# Replacements in a nanobody against a DUF5615 domain-containing protein

Target, a DUF5615 domain-containing protein from the Terrabacteria group: MRLLLDEHFSTAIAEQLRKRGHDVIAAAALAELRHRDDAEVLVWATAQRRVVVTEDAADYLVLHEQYLSRGLRHRGIVLTSARRFPRSRAGIGRLVRALDGLLKSRPADDSLVADVLWL

Starting nanobody, numbered sequentially along its chain: QVQLVESVGGLVQPGDSLRLSCAASGPTDRILLTAWFRQVPGKEREFVSHILLDGSPKYADSVEGRFTISRDSAKRTVYLQMNTLAPEDTAAYYCAAANSVRGIWYSEDRMDSWGQGTLVTVSS

The predicted pose of the binder on its target:
């Protein structure tokens, strides 16, 4: 399974997951995603066969319904919360471990197609 | 885990209105949607309405324009305002909540929590 971390996540998180052998990129590292709205990010991630990781549950849940109503299927949306994964050193470490666990438990690229779930 | 408690339903006449409530308790911070389903005895449970985390509603065709779903986040309560009730609306009404959403339509098998149900009878 391949991830795209939305623009709110540090590129260091993607780097740590790549060091663990995962295919993870951060939107913050991609010029083509700079200043894109969430709908454009979801379209791009879907074309790249990537699951989106985001803290924006409300916006992405609406995008999920809109996307599927058009007969399209995204590769999955994984929701995180700053309450569970604060932007502290400990919270970032917990996020990396949780994403590593998710990626190890769901290796197939299509594991989360058309799904929205919490990390 | 999450507990859902519906208000008492009732017996009403055709054309009447009734408001149902669904109060949530427990770990509610991960709820992505809250939905109403209904079941006529001997039939499958059917979707009535849902409300997403941002307040966006969706309705079954049979109730659109007559029913309104809403949420009071401070009270952790979702409401179903049922107007212009008809005998065909007679059913047990169930509140449900989901921590995940899958696919292009919402079915009862994707719900993580259920209320006990409340009977609404629309007499002739």
């Amino acid at each position: 399974m391949r991830l795209l971390l939305d623009e709110h996540f540090s590129t260091a998180i993607a780097e740590q997951l790549r060091k663990r052998g995962h295919d993870v990129i951060a939107a913050a590292a991609l010029a083509e995603l700079r200043h894109r709205d969430d709908a454009e990010v979801l379209v791009w991630a879907t074309a790249q066969r990537r699951v989106v990781v985001t803290e924006d549950a409300a916006d992405y849940l609406v995008l999920h319904e809109q996307y599927l109503s058009r007969g399209l299927r995204h590769r999955g949306i994984v929701l995180t919360s700053a309450r569970r994964f604060p932007r502290s050193r400990a919270g970032i470490g917990r996020l990396v471990r949780a994403l590593d666990g998710l990626l190890k438990s769901r290796p197939a690229d299509d594991s989360l197609v058309a799904d929205v779930l919490w990390l | 885990q999450v507990q859902l408690v519906e208000s008492v339903g009732g017996l009403v006449q055709p054309g009447d209105s009734l408001r149902l409530s669904c109060a949530a308790s427990g770990p509610t911070d991960r709820i992505l949607l809250t939905a109403w389903f209904r079941q006529v005895p001997g039939k499958e449970r059917e979707f009535v309405s849902h409300i997403l985390l941002d307040g966006s509603p969706k309705y079954a065709d049979s109730v659109e324009g007559r029913f309104t779903i809403s949420r009071d986040s401070a009270k952790r309560t979702v409401y179903l305002q049922m107007n212009t009730l008809a005998p065909e609306d007679t059913a047990a009404y169930y509140c449900a909540a989901a921590n995940s959403v899958r696919g292009i339509w919402y079915s009862e098998d994707r719900m993580d929590s259920w209320g006990q149900g409340t009977l609404v009878t629309v007499s002739s």

All structures and binding outcomes here are computed predictions, not assay results.

## D to I at position 54

The predicted verdict on D to I at position 54 is greatly reduced binding. In the starting design, which is the baseline, this CDR2 aspartate rests against the target's helical V62. Isoleucine looks like a natural partner for valine, yet the mutant cannot be placed reliably on the target. Its branched side chain may need more room than the site offers.

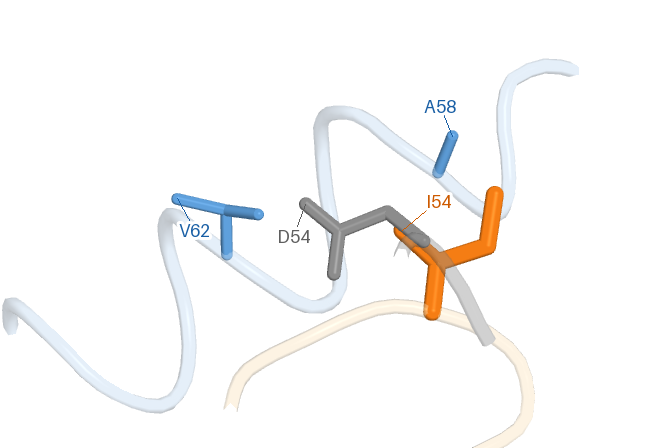
D to I at position 54, with the old side chain gray, the new one orange, and target A58 and V62 blue. Throughout, dashed lines are the polar contacts of just the one model drawn; a bond that most other predictions lack is treated as absent in the text.

## I to P at position 104, R to W at position 110

With I to P at position 104 and R to W at position 110, the binder is predicted to hold the target far more loosely. The original CDR3 residues only graze target L68 and D115, respectively, so their contacts hardly explain why the mutant lacks a dependable binding geometry. Proline may distort the loop, or tryptophan may crowd it.

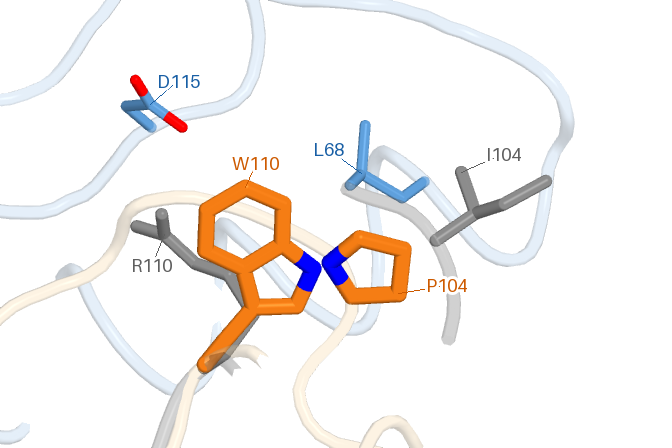
I to P at position 104 and R to W at position 110, laid onto the baseline pose near target L68 and D115.

## R to L at position 30, L to M at position 52

The mutant with R to L at position 30 and L to M at position 52 loses predicted affinity. In CDR1, R30 sits near the like-charged target R84, but also lies against target W118 and hydrogen-bonds to the backbone of target L119. Binder L52 contacts target L61 and E65. The mutant's placement is uncertain; giving up these contacts may cost more than relieving the repulsion saves.

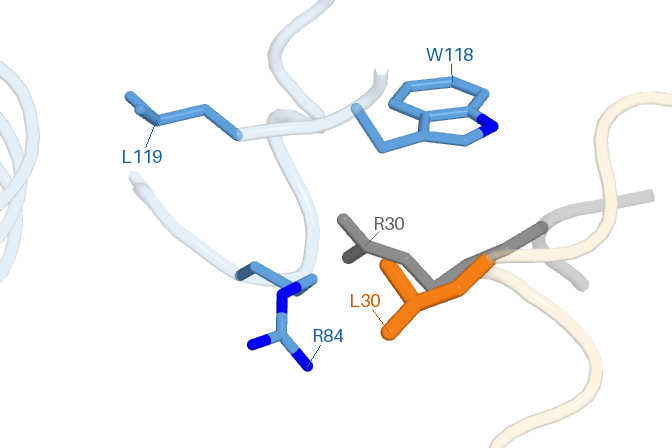
R to L at position 30, beside target R84, W118 and L119.

## D to S at position 54

In the model, D to S at position 54 seems favorable to binding. Serine settles against target A58 rather than V62, and binder L52 picks up the V62 contact. A small, uncharged residue probably suits this nonpolar stretch of helix better than a carboxylate, which is costly to shield from water. This mutant becomes the baseline.

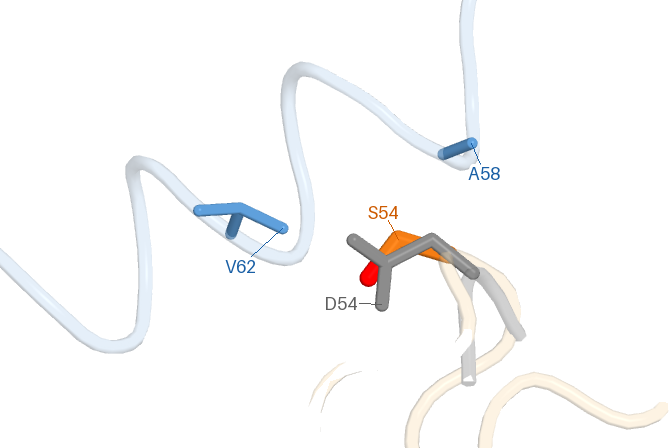
D to S at position 54, beside target A58 and V62.

## S to K at position 100, R to N at position 102

For the modelled complex, S to K at position 100 with R to N at position 102 is an affinity-reducing change. In the baseline's CDR3, S100 leans on target L117 and R102 on target D115. The lysine merely skims target V116, and the asparagine target A114 and D115. Binder L53 also leaves target A57 and A58. The looser fit probably outweighs new contacts from binder L32 and W105.

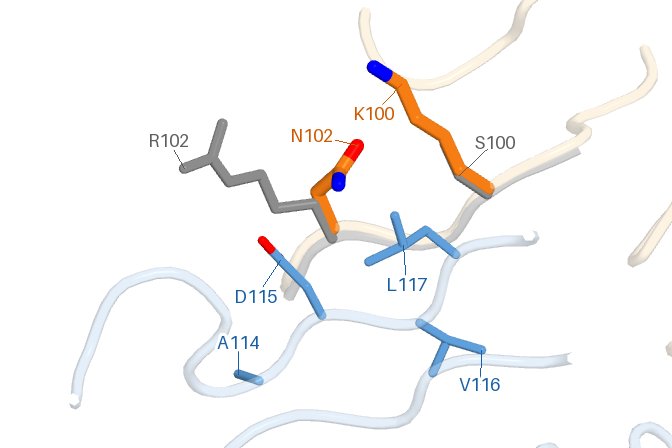
S to K at position 100 and R to N at position 102, along target A114 to L117.

## S to F at position 54, V to Y at position 101

If S to F at position 54 and V to Y at position 101 are applied, binding is expected to fall sharply. Binder S54 adjoins target A58, while binder V101 nestles against target L61 and H64 and pairs its backbone with target V116. No convincing complex emerges for the mutant. Either aromatic ring could be too large for its site.

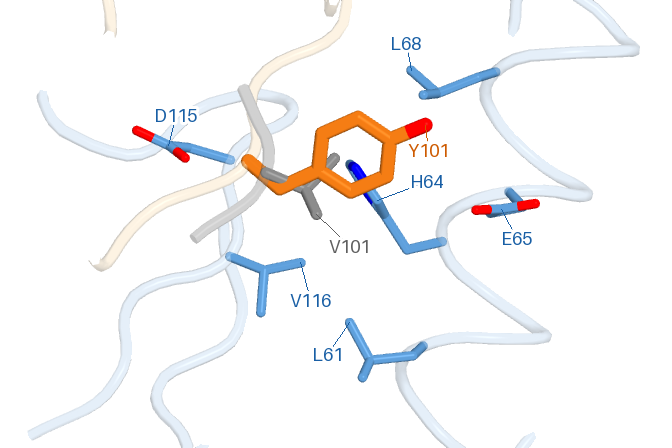
V to Y at position 101, among target L61, H64, E65 and V116.

## L to N at position 52, K to R at position 58

The computed verdict on L to N at position 52 with K to R at position 58 is reduced binding. Both new CDR2 residues engage target E65, asparagine by a hydrogen bond and arginine by a salt bridge. However, leucine's packing against target L61 and V62 disappears, binder H50 loses its hydrogen bond to target E65, and binder L53 leaves target A57 and A58. The polar gains apparently do not repay these losses.

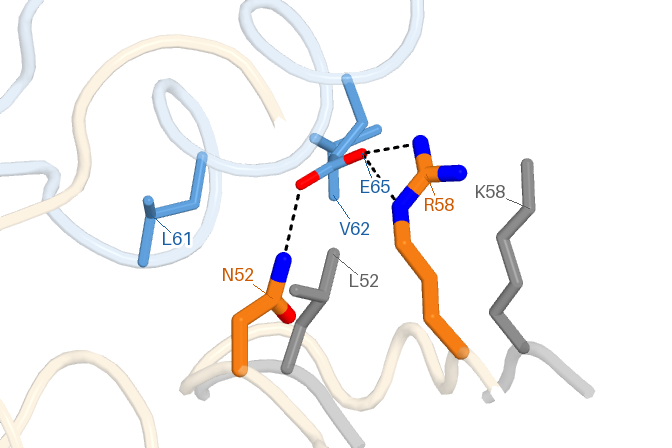
L to N at position 52 and K to R at position 58, facing target L61, V62 and E65.

## N to Q at position 99

With N to Q at position 99, the binder is predicted to hold the target about as well as the baseline does. Either amide only brushes target W118, so the extra length adds nothing evident. The baseline keeps N99.

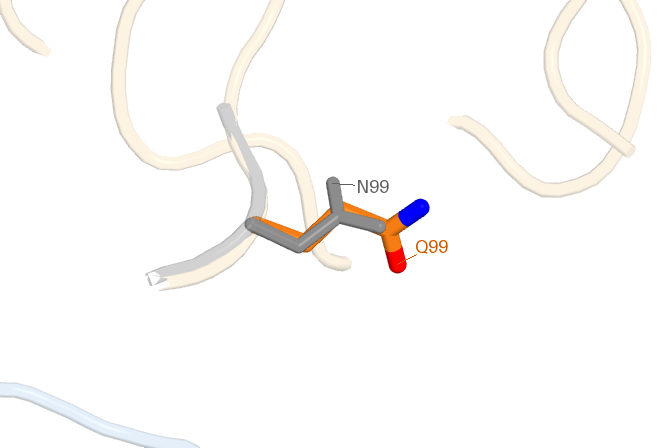
N to Q at position 99, with no target residue close enough to draw.

## S to R at position 100, Y to S at position 106

The mutant with S to R at position 100 and Y to S at position 106 gains predicted affinity. Arginine keeps the contact with target L117 and reaches target D115, lying against it and forming a salt bridge despite the nearby positive target R106. Binder position 106 has no lasting target contact before or after.

Elsewhere, binder L32 gains target V116, binder L53 gains target L61, and binder L52 withdraws from target L61 and V62. Binder S56 succeeds H50 in hydrogen-bonding to target E65. The salt bridge is a plausible contributor, though this mutant does not separate the replacements. Both enter the baseline.

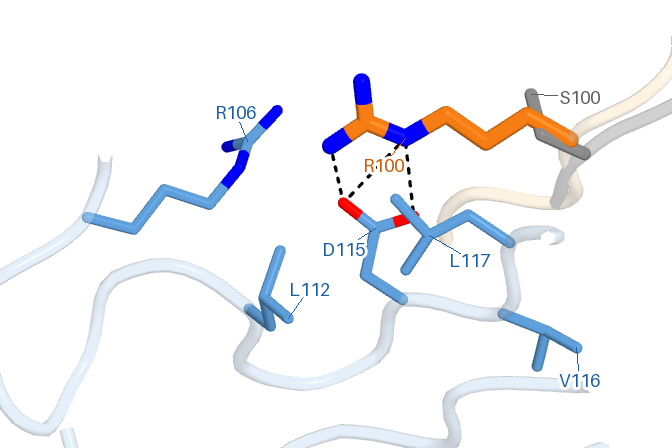
S to R at position 100, near target R106, D115 and L117.

## N to D at position 99, I to L at position 104

It seems that N to D at position 99 with I to L at position 104 favors predicted binding. The aspartate stays at the fringe of target L117 and W118. Leucine retains isoleucine's contact with target L68 and adds target E65, perhaps because branching farther from the backbone fits the helix better. Neither can be credited alone, and both join the baseline.

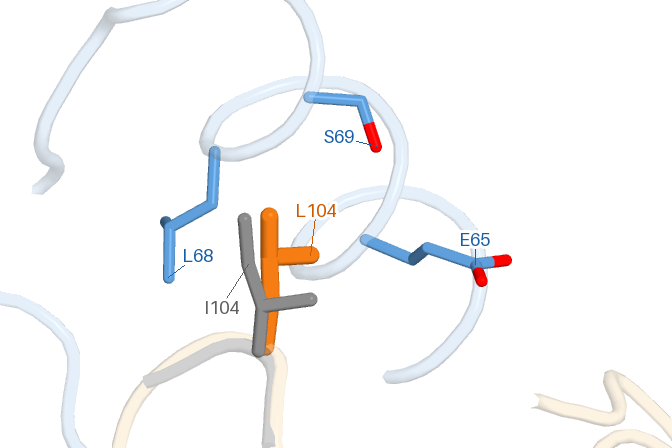
I to L at position 104, beside target E65, L68 and S69.

## D to H at position 99

For the modelled complex, D to H at position 99 is roughly affinity-neutral. Histidine, like aspartate, makes only glancing contact with target L117 and W118, suggesting that negative charge matters little here. The baseline keeps D99.

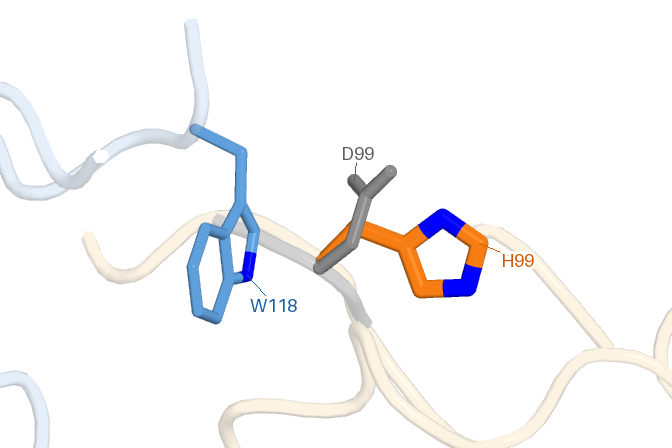
D to H at position 99, near target W118.

## V to S at position 101, L to F at position 104

If V to S at position 101 and L to F at position 104 are applied, predicted binding drops steeply. The mutant has no trustworthy placement. Serine may fail to cover target L61 and H64 as valine does, and phenylalanine may be too bulky for leucine's place against target E65 and L68.

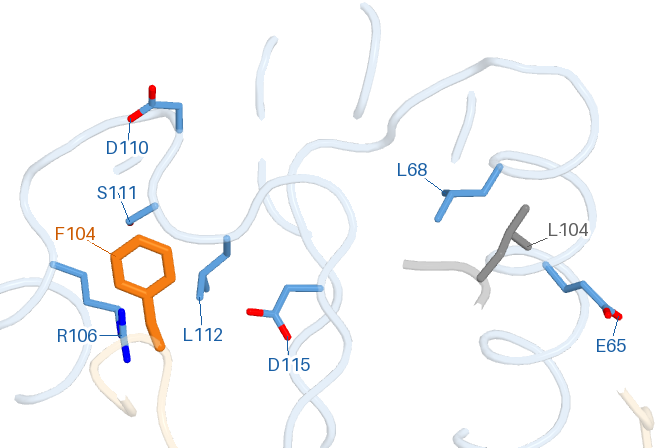
L to F at position 104, laid onto the baseline pose near target E65, L68, L112 and D115.

## R to Y at position 100

The predicted verdict on R to Y at position 100 is much weaker binding. Tyrosine still lies against target D115 and L117, but offers D115 a hydrogen bond instead of a salt bridge. Binder K58 also loses its salt bridge to target E65. Since local packing survives, this single replacement suggests that charge pairing matters.

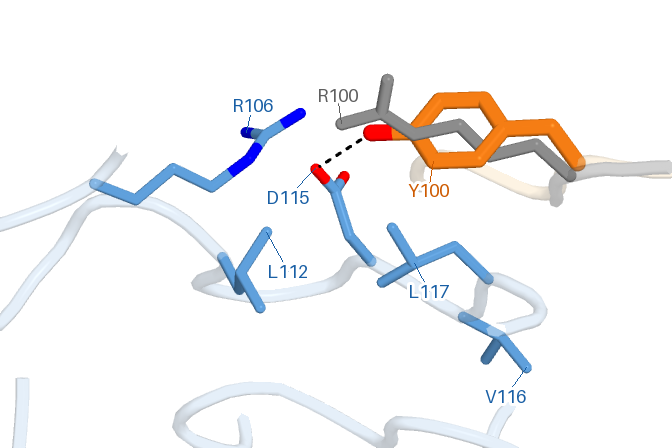
R to Y at position 100, near target R106, D115 and L117.

## S to L at position 56, R to S at position 100

With S to L at position 56 and R to S at position 100, the binder is expected to hold the target more loosely. In CDR2, leucine trades a hydrogen bond to target E65 for packing against target V62 and E65. Binder S100 keeps target L117 but lets go of D115. Either lost polar interaction could be responsible.

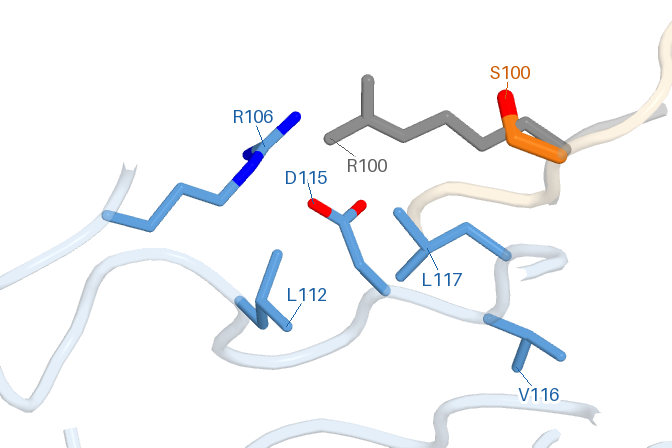
R to S at position 100, near target R106, D115 and L117.

## D to R at position 99, R to S at position 100

The mutant with D to R at position 99 and R to S at position 100 loses computed affinity. Binder R99 pairs its backbone with target W118 but does not take over the salt bridge to target D115. Salt bridges from binder D29 to target R83 and from binder K58 to target E65 also vanish. An arginine next door appears to be no substitute for R100.

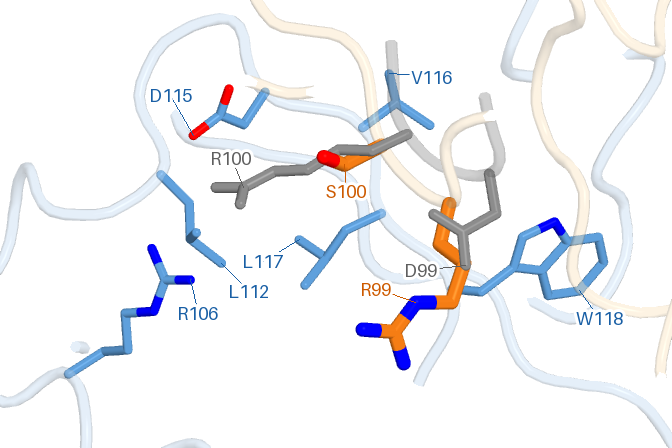
D to R at position 99 and R to S at position 100, along target D115 to W118.

## L to F at position 32, S to D at position 54

In the model, L to F at position 32 with S to D at position 54 seems strongly unfavorable to binding. In CDR1, L32 fits among target strand residues L79, V116 and W118, while binder S54 meets target A58. The mutant's position on the target is unresolved. Phenylalanine may overfill the hydrophobic patch, and aspartate restores a charge beside the nonpolar helix surface.

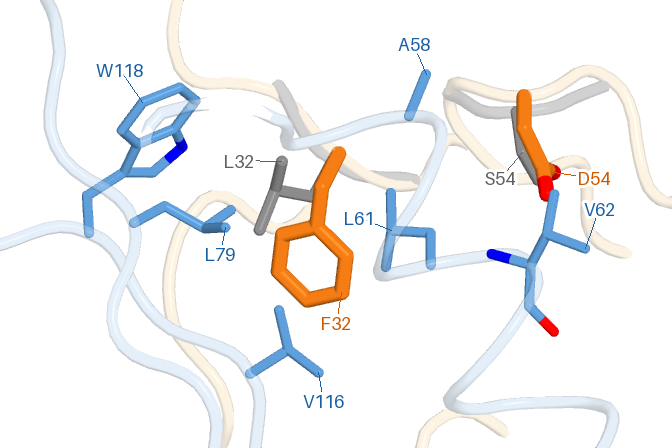
L to F at position 32 and S to D at position 54, laid onto the baseline pose near target A58, V62, L79 and W118.

## The final design and what the target wants

The best design carries D to S at position 54, N to D at position 99, S to R at position 100, I to L at position 104 and Y to S at position 106. It is predicted to bind far better than the start, with a confidently modelled interface.

Final sequence: QVQLVESVGGLVQPGDSLRLSCAASGPTDRILLTAWFRQVPGKEREFVSHILLSGSPKYADSVEGRFTISRDSAKRTVYLQMNTLAPEDTAAYYCAAADRVRGLWSSEDRMDSWGQGTLVTVSS

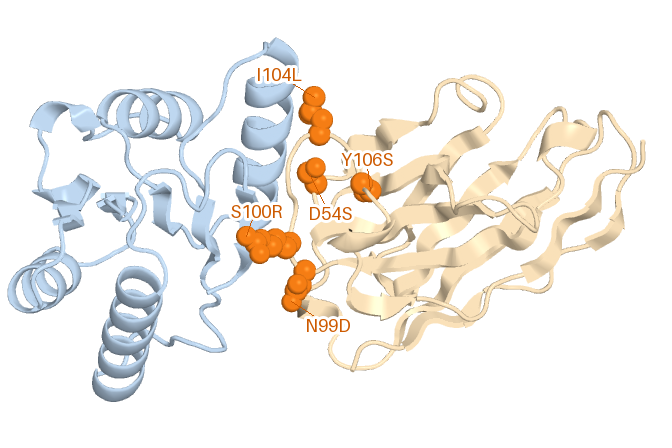
The final complex, with the target pale blue, the binder pale orange and the replaced side chains as orange spheres.

The predictions favor a CDR3 whose V101 and G103 pair backbones with target V116 and A114, with arginine at binder position 100 bridging to target D115 and binder R102 alongside. Moderate aliphatic side chains cover the rest: binder L32 on the strands around target W118, and binder L53, V101 and L104 along the helix from target L61 to L68. Position 54 does best with a small, neutral serine. Binder S56 and K58 supply polar partners for target E65, while binder D29 and R30 meet target R83 and W118, respectively. Position 99 tolerates several polar residues.

The predictions argue against isoleucine or aspartate at position 54 and against giving up R100. Aromatics at binder positions 32, 54, 101 and 104, serine at 101 and proline at 104 also look risky, although each appears only alongside another replacement.